Substitutions in a minibinder against a META domain protein

The target was a META domain-containing protein from Paracoccaceae: MTRYTLALVASLGLAACQPAGADAVPSEYLAIEWKLVSIDGQPFTANGKIDLSAPGRVAGQGPCNRFSGSYDGTLPDFRPGALAATRMACPDLSAESAMLTALGQMTRAEVTGPVTLLLTGPKGGSMEFVRPMN

The starting design was a 90-residue minibinder: GLYITLRGYYDEKTDAFYIDSMSAYDDDYDYDYDYDDLVLENNNNPDKPVPVKDIRLMLKDLFGKELVPTKQTEKMENGKKVTVQDFRPV

This is the structural model for those sequences.
Amino acid sequence: MTRYTLALVASLGLAACQPAGADAVPSEYLAIEWKLVSIDGQPFTANGKIDLSAPGRVAGQGPCNRFSGSYDGTLPDFRPGALAATRMACPDLSAESAMLTALGQMTRAEVTGPVTLLLTGPKGGSMEFVRPMN
Amino acid sequence: GLYITLRGYYDEKTDAFYIDSMSAYDDDYDYDYDYDDLVLENNNNPDKPVPVKDIRLMLKDLFGKELVPTKQTEKMENGKKVTVQDFRPV
């Protein structure tokens, strides 16, 4: 075990064979908020948002509750694992349940335009998000 | 203060849990009452344990404060070993 081979630090990039994207999220995914606007082509009119800015993590705010979890894959490969949420009730709880259920079934997250993010799943499900224009 | 309790199966090799349930309780109230369970969704990877590091990140995101694992106990339920892990604010 030799933690002192400084001269070869450059070659250590090799350890690295670089799980590219594992250390950083590509800049097109960074936004103050990604607001959910449709599930399976049907408008989502409640207030739902996600945040993908932390590598390997998905967090956000449903209509009633915050939620947080991790995902497997390197974006756009996006397979959410366990998602935890608080359990506050509010009028839009059924919309929140639909959002969290759909999110848990997605397997791809792709930035499809300057302000658009599309999540898709193997069964043909989709979720569309937008961010504010700058 | 905030009390988080996790129940599940603890894998010591990976420092991770197969989570059965998590609950949150805040004792700032004067009354005893049931505390809310946290919702857990795990549709893509139900067989993958969740590392304690990720659980701490979830709790920080949900409650806005750093929580650390504290007391851990083991018990038998229906012939299976269940680990109970507490988390408390720093």

The site lay mainly on target strands, around R57, R66 to D72 and P80 to R87. The binder's third strand paired with the target backbone, binder V39 with A85 and binder E41 with L83. The following loop reached target A82, P80, G104 and D72, while the binder's first helix laid L57, M58, D61 and L62 across the strands. All structures and outcomes here were computed, and none was tested experimentally. Substitutions always refer to the binder.

1. Applied to the starting design, L38->K + D54->S + L62->M was predicted to disfavor binding strongly. No reliable pose emerged. Binder L38 and D54 had only grazed the target, whereas L62 had rested against target R66, F67, A84 and A85. That made L62 the likeliest cause, perhaps because flexible methionine filled the spot less well than branched leucine.

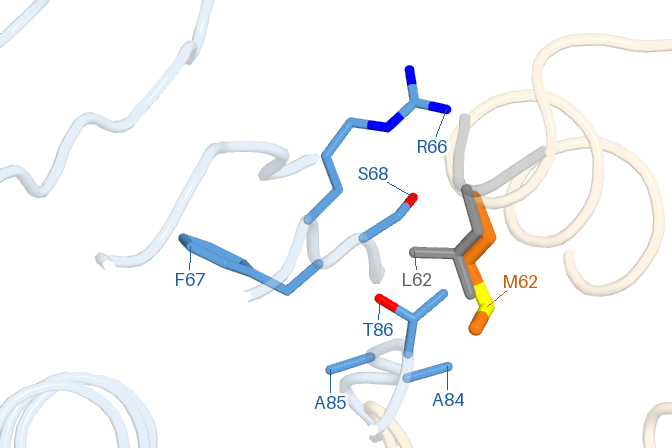
L62->M near target R66, F67, A84 and A85, with the old side chain gray, the new one orange and target residues blue. Here and below, any dashes link polar atoms that lie close in one sampled model; the description keeps to bonds found in a majority of the models.

2. In the modelled complex, N44->V + K48->Y + L62->Y bound far less favorably than the starting design, again without a dependable pose. Valine lacked the amide of binder N44, which had hydrogen-bonded to the backbone of target P80, G104 and M106. Tyrosine could not replace the salt bridge from binder K48 to target D72, and at 62 it may have been too bulky.

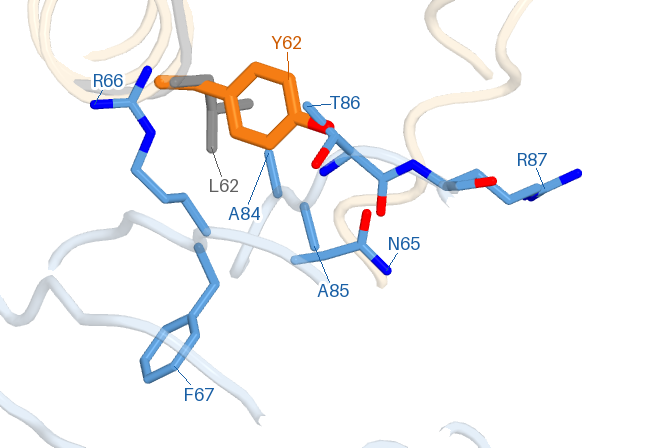
L62->Y beside target R66, F67, A84 and A85.

3. Compared with the starting design, L40->I + N42->E + N45->M gave much looser predicted binding. The binder docked differently, with I40 and M45 against the target's N-terminal segment around L8. Gone were the packing of binder L40 on target A84 and the hydrogen bonds from binder N42 to target A82 and binder N45 to target D72. Those polar loop residues may have helped locate the binder.

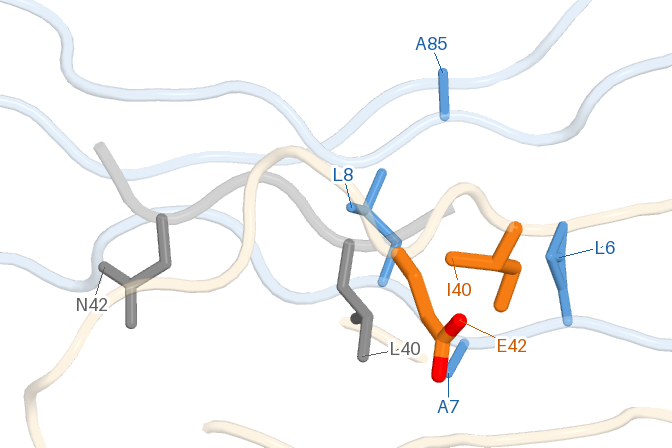
L40->I + N42->E with target L6, A7, L8 and A85.

4. With D27->Y + V52->T + V90->Q, the binder was predicted to bind more readily, and this became the best design so far. None of these positions touched the target consistently before or after, so the contacts did not explain the gain.

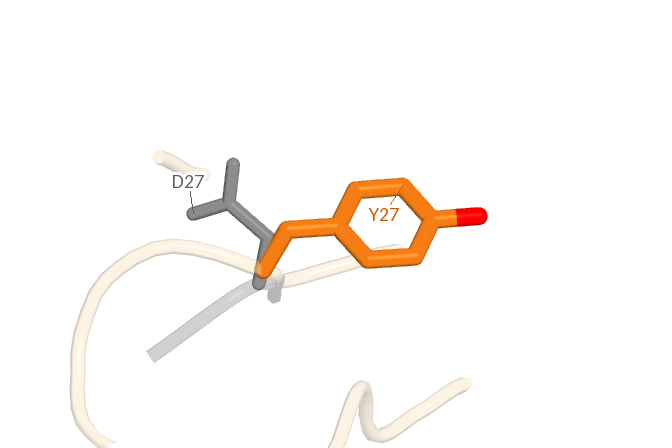
D27->Y, with no target residue close enough to be drawn.

5. Introducing D36->S + L40->M + E41->D was expected to weaken binding relative to mutant 4. Binder M40 still sat on target A84, and S36 remained clear of the target. Binder D41 kept the backbone bond to target L83 but lost the contact with target L100 that the longer glutamate had made. Binder D37 exchanged its backbone bond to target R87 for a salt bridge. The lost reach at 41 may have contributed.

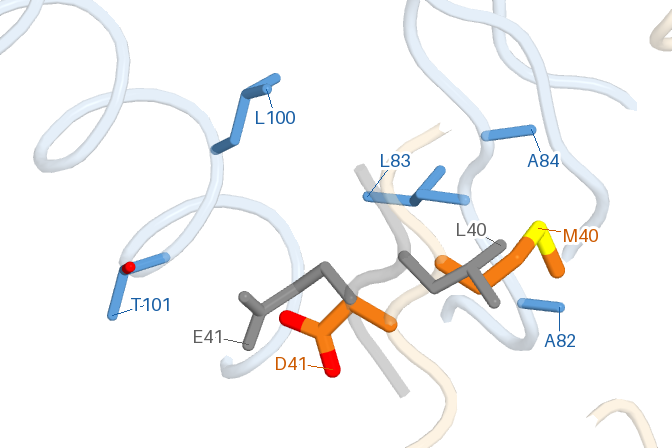
L40->M + E41->D near target L83, A84 and L100.

6. Applied to mutant 4, K48->A + D54->R + L62->F strongly disfavored binding in the prediction. The pose changed. Alanine at 48 gave up the salt bridge to target D72, and binder R54 merely brushed target G81 and A82. Binder F62 lay against target F67, S68 and T86, having left R66, A84 and A85, which suggested that a ring did not fit where leucine had.

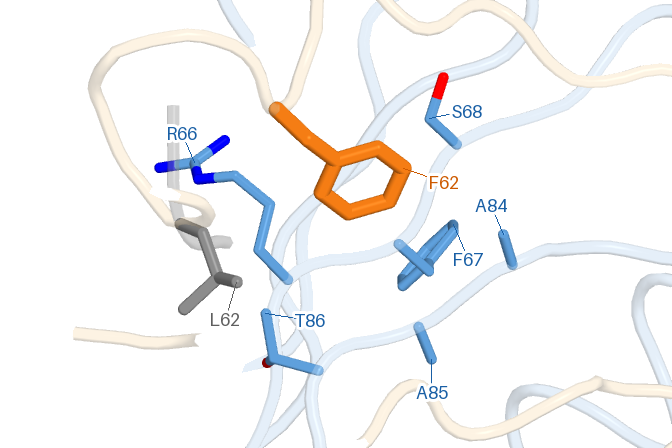
L62->F among target F67, S68, A84 and T86.

7. The K48->Y + D61->E + L62->I mutant was modelled as binding far less favorably than mutant 4, and could not be placed with confidence. Binder D61 had formed a salt bridge with target R57 and hydrogen bonds with target R66 and S68. Glutamate kept the charge but lengthened the side chain, isoleucine moved the branch at 62, and tyrosine removed the charge facing target D72. Their effects could not be separated.

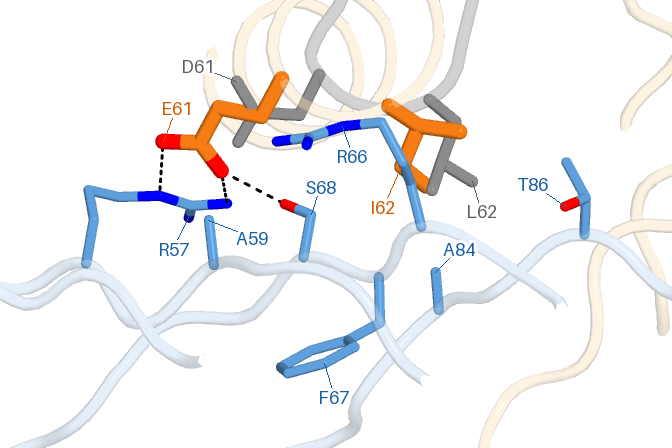
D61->E + L62->I near target R57, R66, F67 and S68.

8. V39->M + K48->H + L57->E produced looser predicted binding than mutant 4. Binder M39 kept its backbone bond to target A85, but its side chain left A85 and R87 for L100. Binder H48 replaced the salt bridge with hydrogen bonds to target S70 and D72, and binder E57 gained a salt bridge to target R57. Meanwhile binder M58 slipped off target A82, and binder L62 off A85. The new polar contacts apparently did not repay these losses.

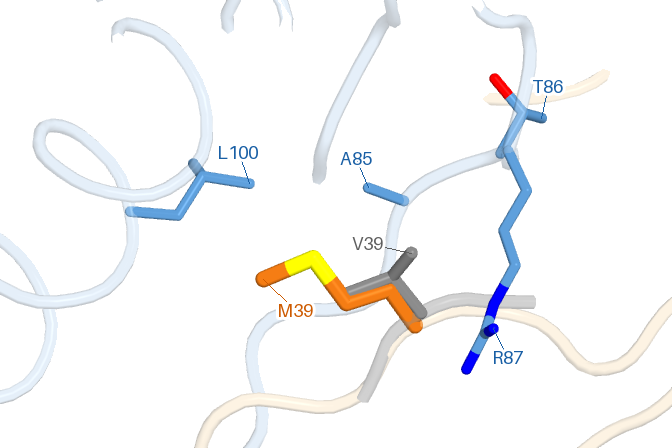
V39->M with target A85, R87 and L100.

9. Carrying D37->R + V39->I + D61->F, the binder was predicted to bind much less readily than mutant 4, and no trustworthy pose was found. Phenylalanine at 61 could not supply the carboxylate that had paired with target R57. Arginine at 37 put a positive charge near target R87, and isoleucine enlarged the strand residue beside it. The lost acid at 61 was a plausible main cause.

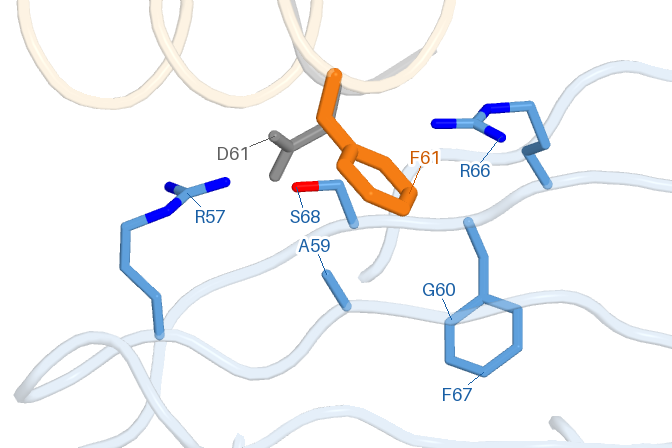
D61->F near target R57, R66 and S68.

10. Introducing N44->W + L57->H + D61->E weakened predicted binding relative to mutant 4. Binder W44 packed widely, against target P80, L83, L103 and their neighbors, but the backbone bond between binder E41 and target L83 disappeared, as though the ring had pried the strands apart. Binder H57 still leaned on target R57. Binder E61 lost both the salt bridge to that arginine and the hydrogen bond to target S68, so charge alone seemed insufficient there.

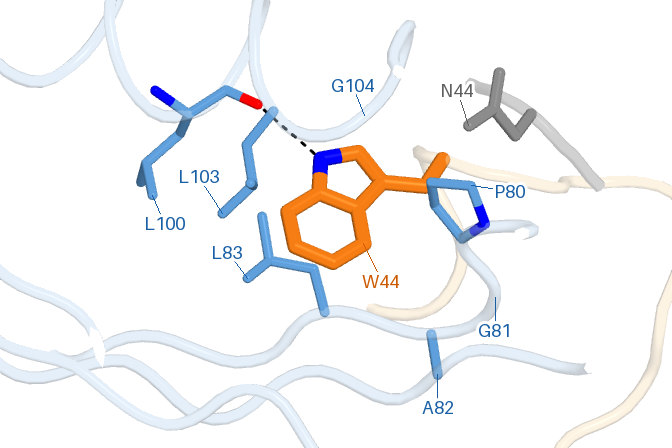
N44->W among target P80, G81, L83, L103 and G104.

11. Applied to mutant 4, I19->P + L38->I + L57->D was predicted to favor binding, and became the best design so far. Binder D57 kept the packing on target R57 and added a salt bridge, so that both D57 and D61 engaged this arginine. Binder M58 extended onto target S70 and A84, and binder V50 reached A82. Binder P19 made no steady contact, and I38 only a faint one. The acid at 57 was an attractive explanation, although glutamate had formed the same bridge in mutant 8 without an overall gain.

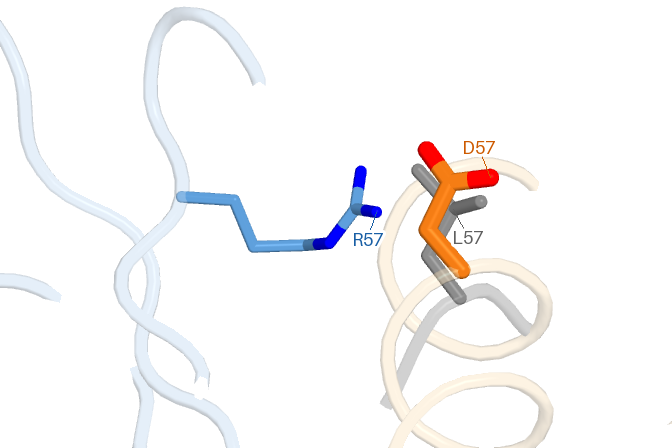
L57->D beside target R57.

12. In the modelled complex, D36->P + N45->T + G64->A bound more favorably than mutant 11 and took over as the best design so far. Where aspartate had made no lasting contact, binder P36 packed against target T86 and M88. Binder D37 formed a backbone bond with target R87, I38 settled on T86, and L40 on A84. Binder T45 stayed marginal, and A64 stayed off the target. Proline restricts the backbone, and may have steadied the entry to the strand and extended the pairing.

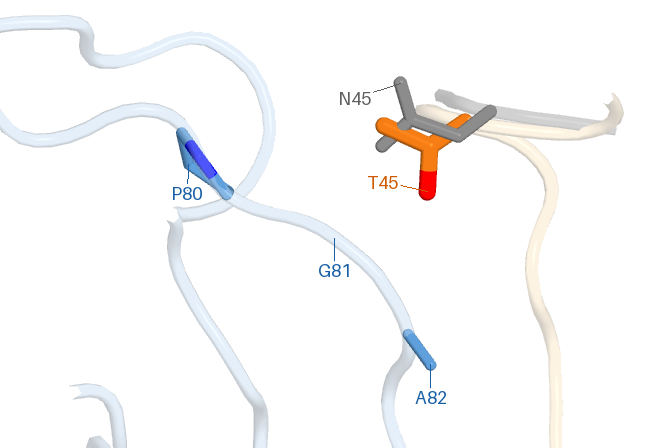
N45->T near target P80, G81 and A82.

13. Compared with mutant 12, P36->D + N42->V + N44->L gave much looser predicted binding. Restoring aspartate at 36 removed the packing on target T86 and M88, and binder D37 lost its backbone bond to R87, consistent with the proposed role of proline. Binder V42 and L44 hardly reached the target, where the asparagines had contacted A82, G81 and the backbone of G104. Both ends of the strand had lost their hold.

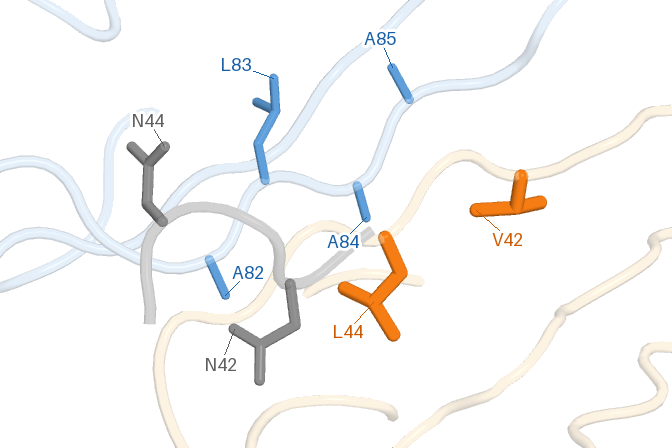
N42->V + N44->L near target A82, L83 and A84.

14. With P36->Q + D57->W + M58->R, the binder was expected to bind far less readily than mutant 12. Binder W57 lay on target R57 and G69 with no salt bridge. Binder R58 touched target S68 and hydrogen-bonded to S70, but gave up methionine's contacts with G69, A82 and A84, a largely nonpolar patch that probably suited a charge poorly. Binder Q36 reached target T86 and R87 but not M88, and the backbone pairing of binder D37 was lost again.

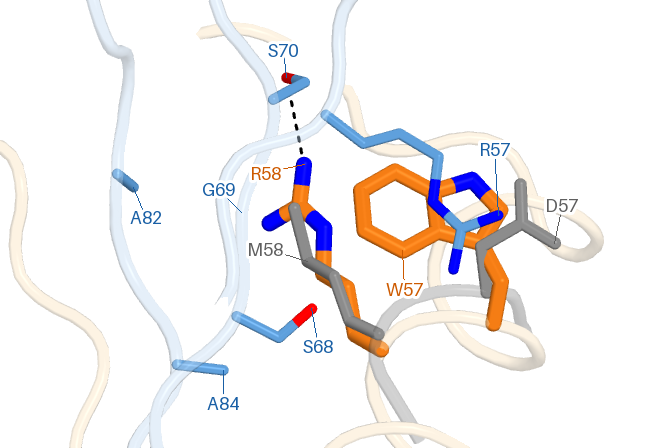
D57->W + M58->R with target R57, S68, S70, A82 and A84.

15. Introducing V50->R + D61->E + L62->M into mutant 12 was predicted to weaken binding greatly, and left the pose unresolved. Arginine replaced the small hydrophobic side chain that had touched target A82. The other substitutions altered the neighboring helix residues that had spanned target R57, R66, S68 and A84. Both had appeared in earlier unfavorable mutants, suggesting that this surface was sensitive to length and shape.

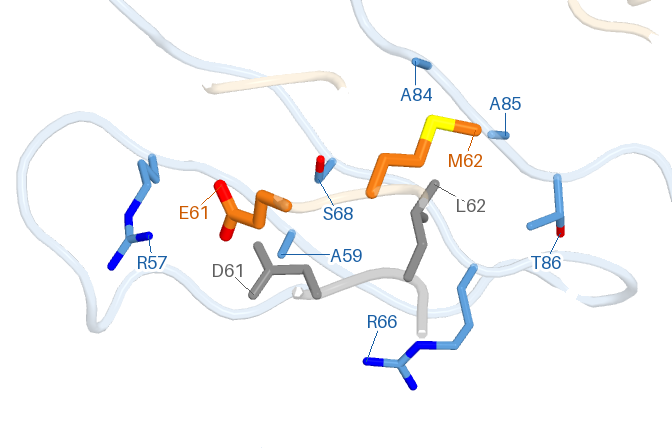
D61->E + L62->M near target R57, R66, S68 and A84.

16. Applied to mutant 12, D37->W + T45->S + L62->Q strongly disfavored predicted binding, with no convincing pose. Binder T45 had been peripheral, and D37 had bonded to target R87 through its backbone, which tryptophan could in principle also do. The likelier cost was placing a polar amide at 62 against target F67, A84 and A85.

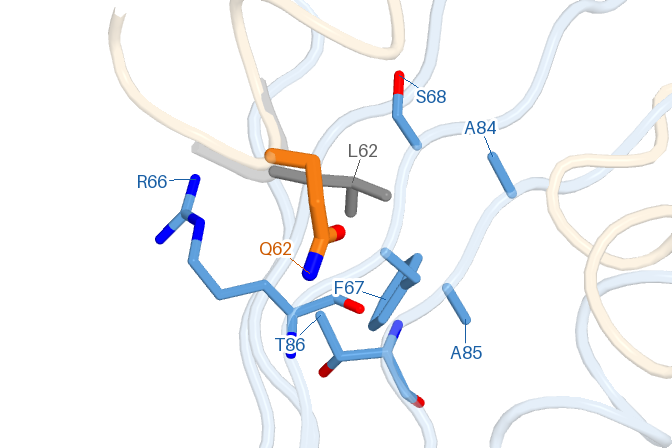
L62->Q beside target R66, F67, A84 and A85.

17. The E41->D + M58->A + L62->M mutant was computed to bind far less favorably than mutant 12, and its placement was uncertain. Alanine was presumably too short to cover target S68, G69, S70, A82 and A84 as binder M58 had. Together with the change at 62, this altered the helix's main hydrophobic contacts. Aspartate at 41 had preserved strand pairing in mutant 5, making it a weaker suspect.

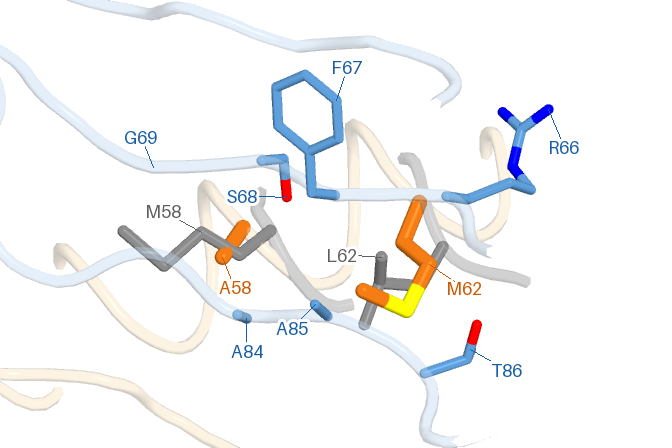
M58->A + L62->M with target F67, S68, G69 and A84.

18. V39->L + N42->V + N44->S produced much looser predicted binding than mutant 12. The strand slid by two residues, so that binder L39 paired with target R87 instead of A85, and binder E41 with A85. Binder P36 left target T86 and M88, while V42 and S44 made only glancing contacts. As in mutant 13, replacing both asparagines appeared to release the loop, and here it may have let the register slip.

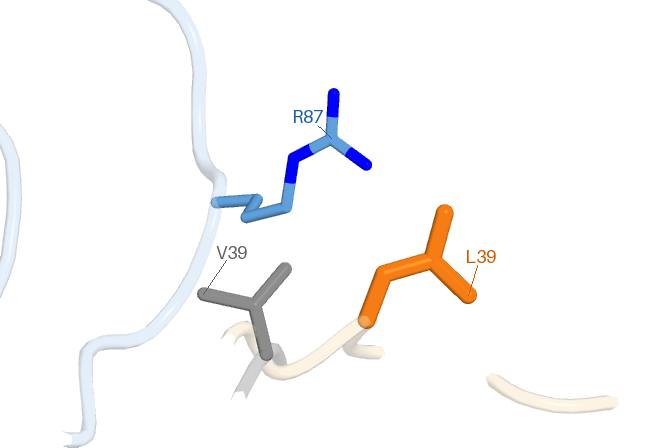
V39->L next to target R87.

The best design overall was mutant 12, which combined the substitutions of mutants 4, 11 and 12. It had a confidently modelled interface and was predicted to bind far better than the start: GLYITLRGYYDEKTDAFYPDSMSAYDYDYDYDYDYPDIVLENNNTPDKPVPTKDIRDMLKDLFAKELVPTKQTEKMENGKKVTVQDFRPQ

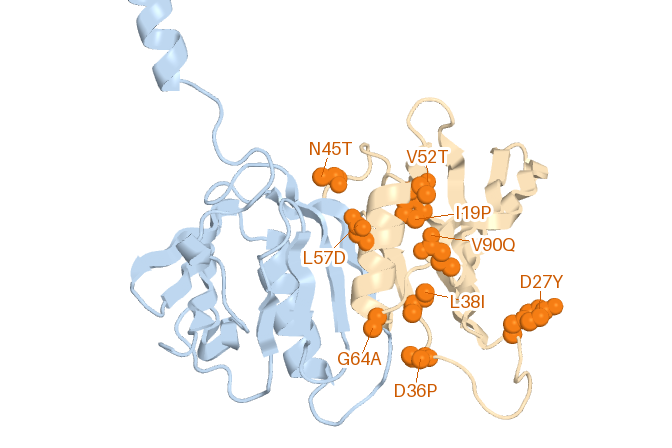
The final complex, with the target pale blue, the binder pale orange and side chains that differ from the start as orange spheres.

Because substitutions always came in groups, the preferences at single positions remained inferences. The predictions favored a binder strand paired in register, with D37, V39 and E41 opposite target R87, A85 and L83. They favored proline at binder 36 against target T86 and M88, asparagines at binder 42 and 44 near target A82 and G104, and lysine at binder 48 facing target D72. On the binder's helix, they favored short acids at 57 and 61 around target R57, methionine at 58 over target G69, A82 and A84, and leucine at 62 against target R66, F67, A84 and A85.

The changes to avoid, by these predictions, began with replacing binder L62, since every mutant that did so fared far worse, even with methionine or isoleucine. Also disfavored were a longer or aromatic residue at binder 61, a charged or tiny one at 58, a larger one at 39, and loss of the loop asparagines at 42 and 44.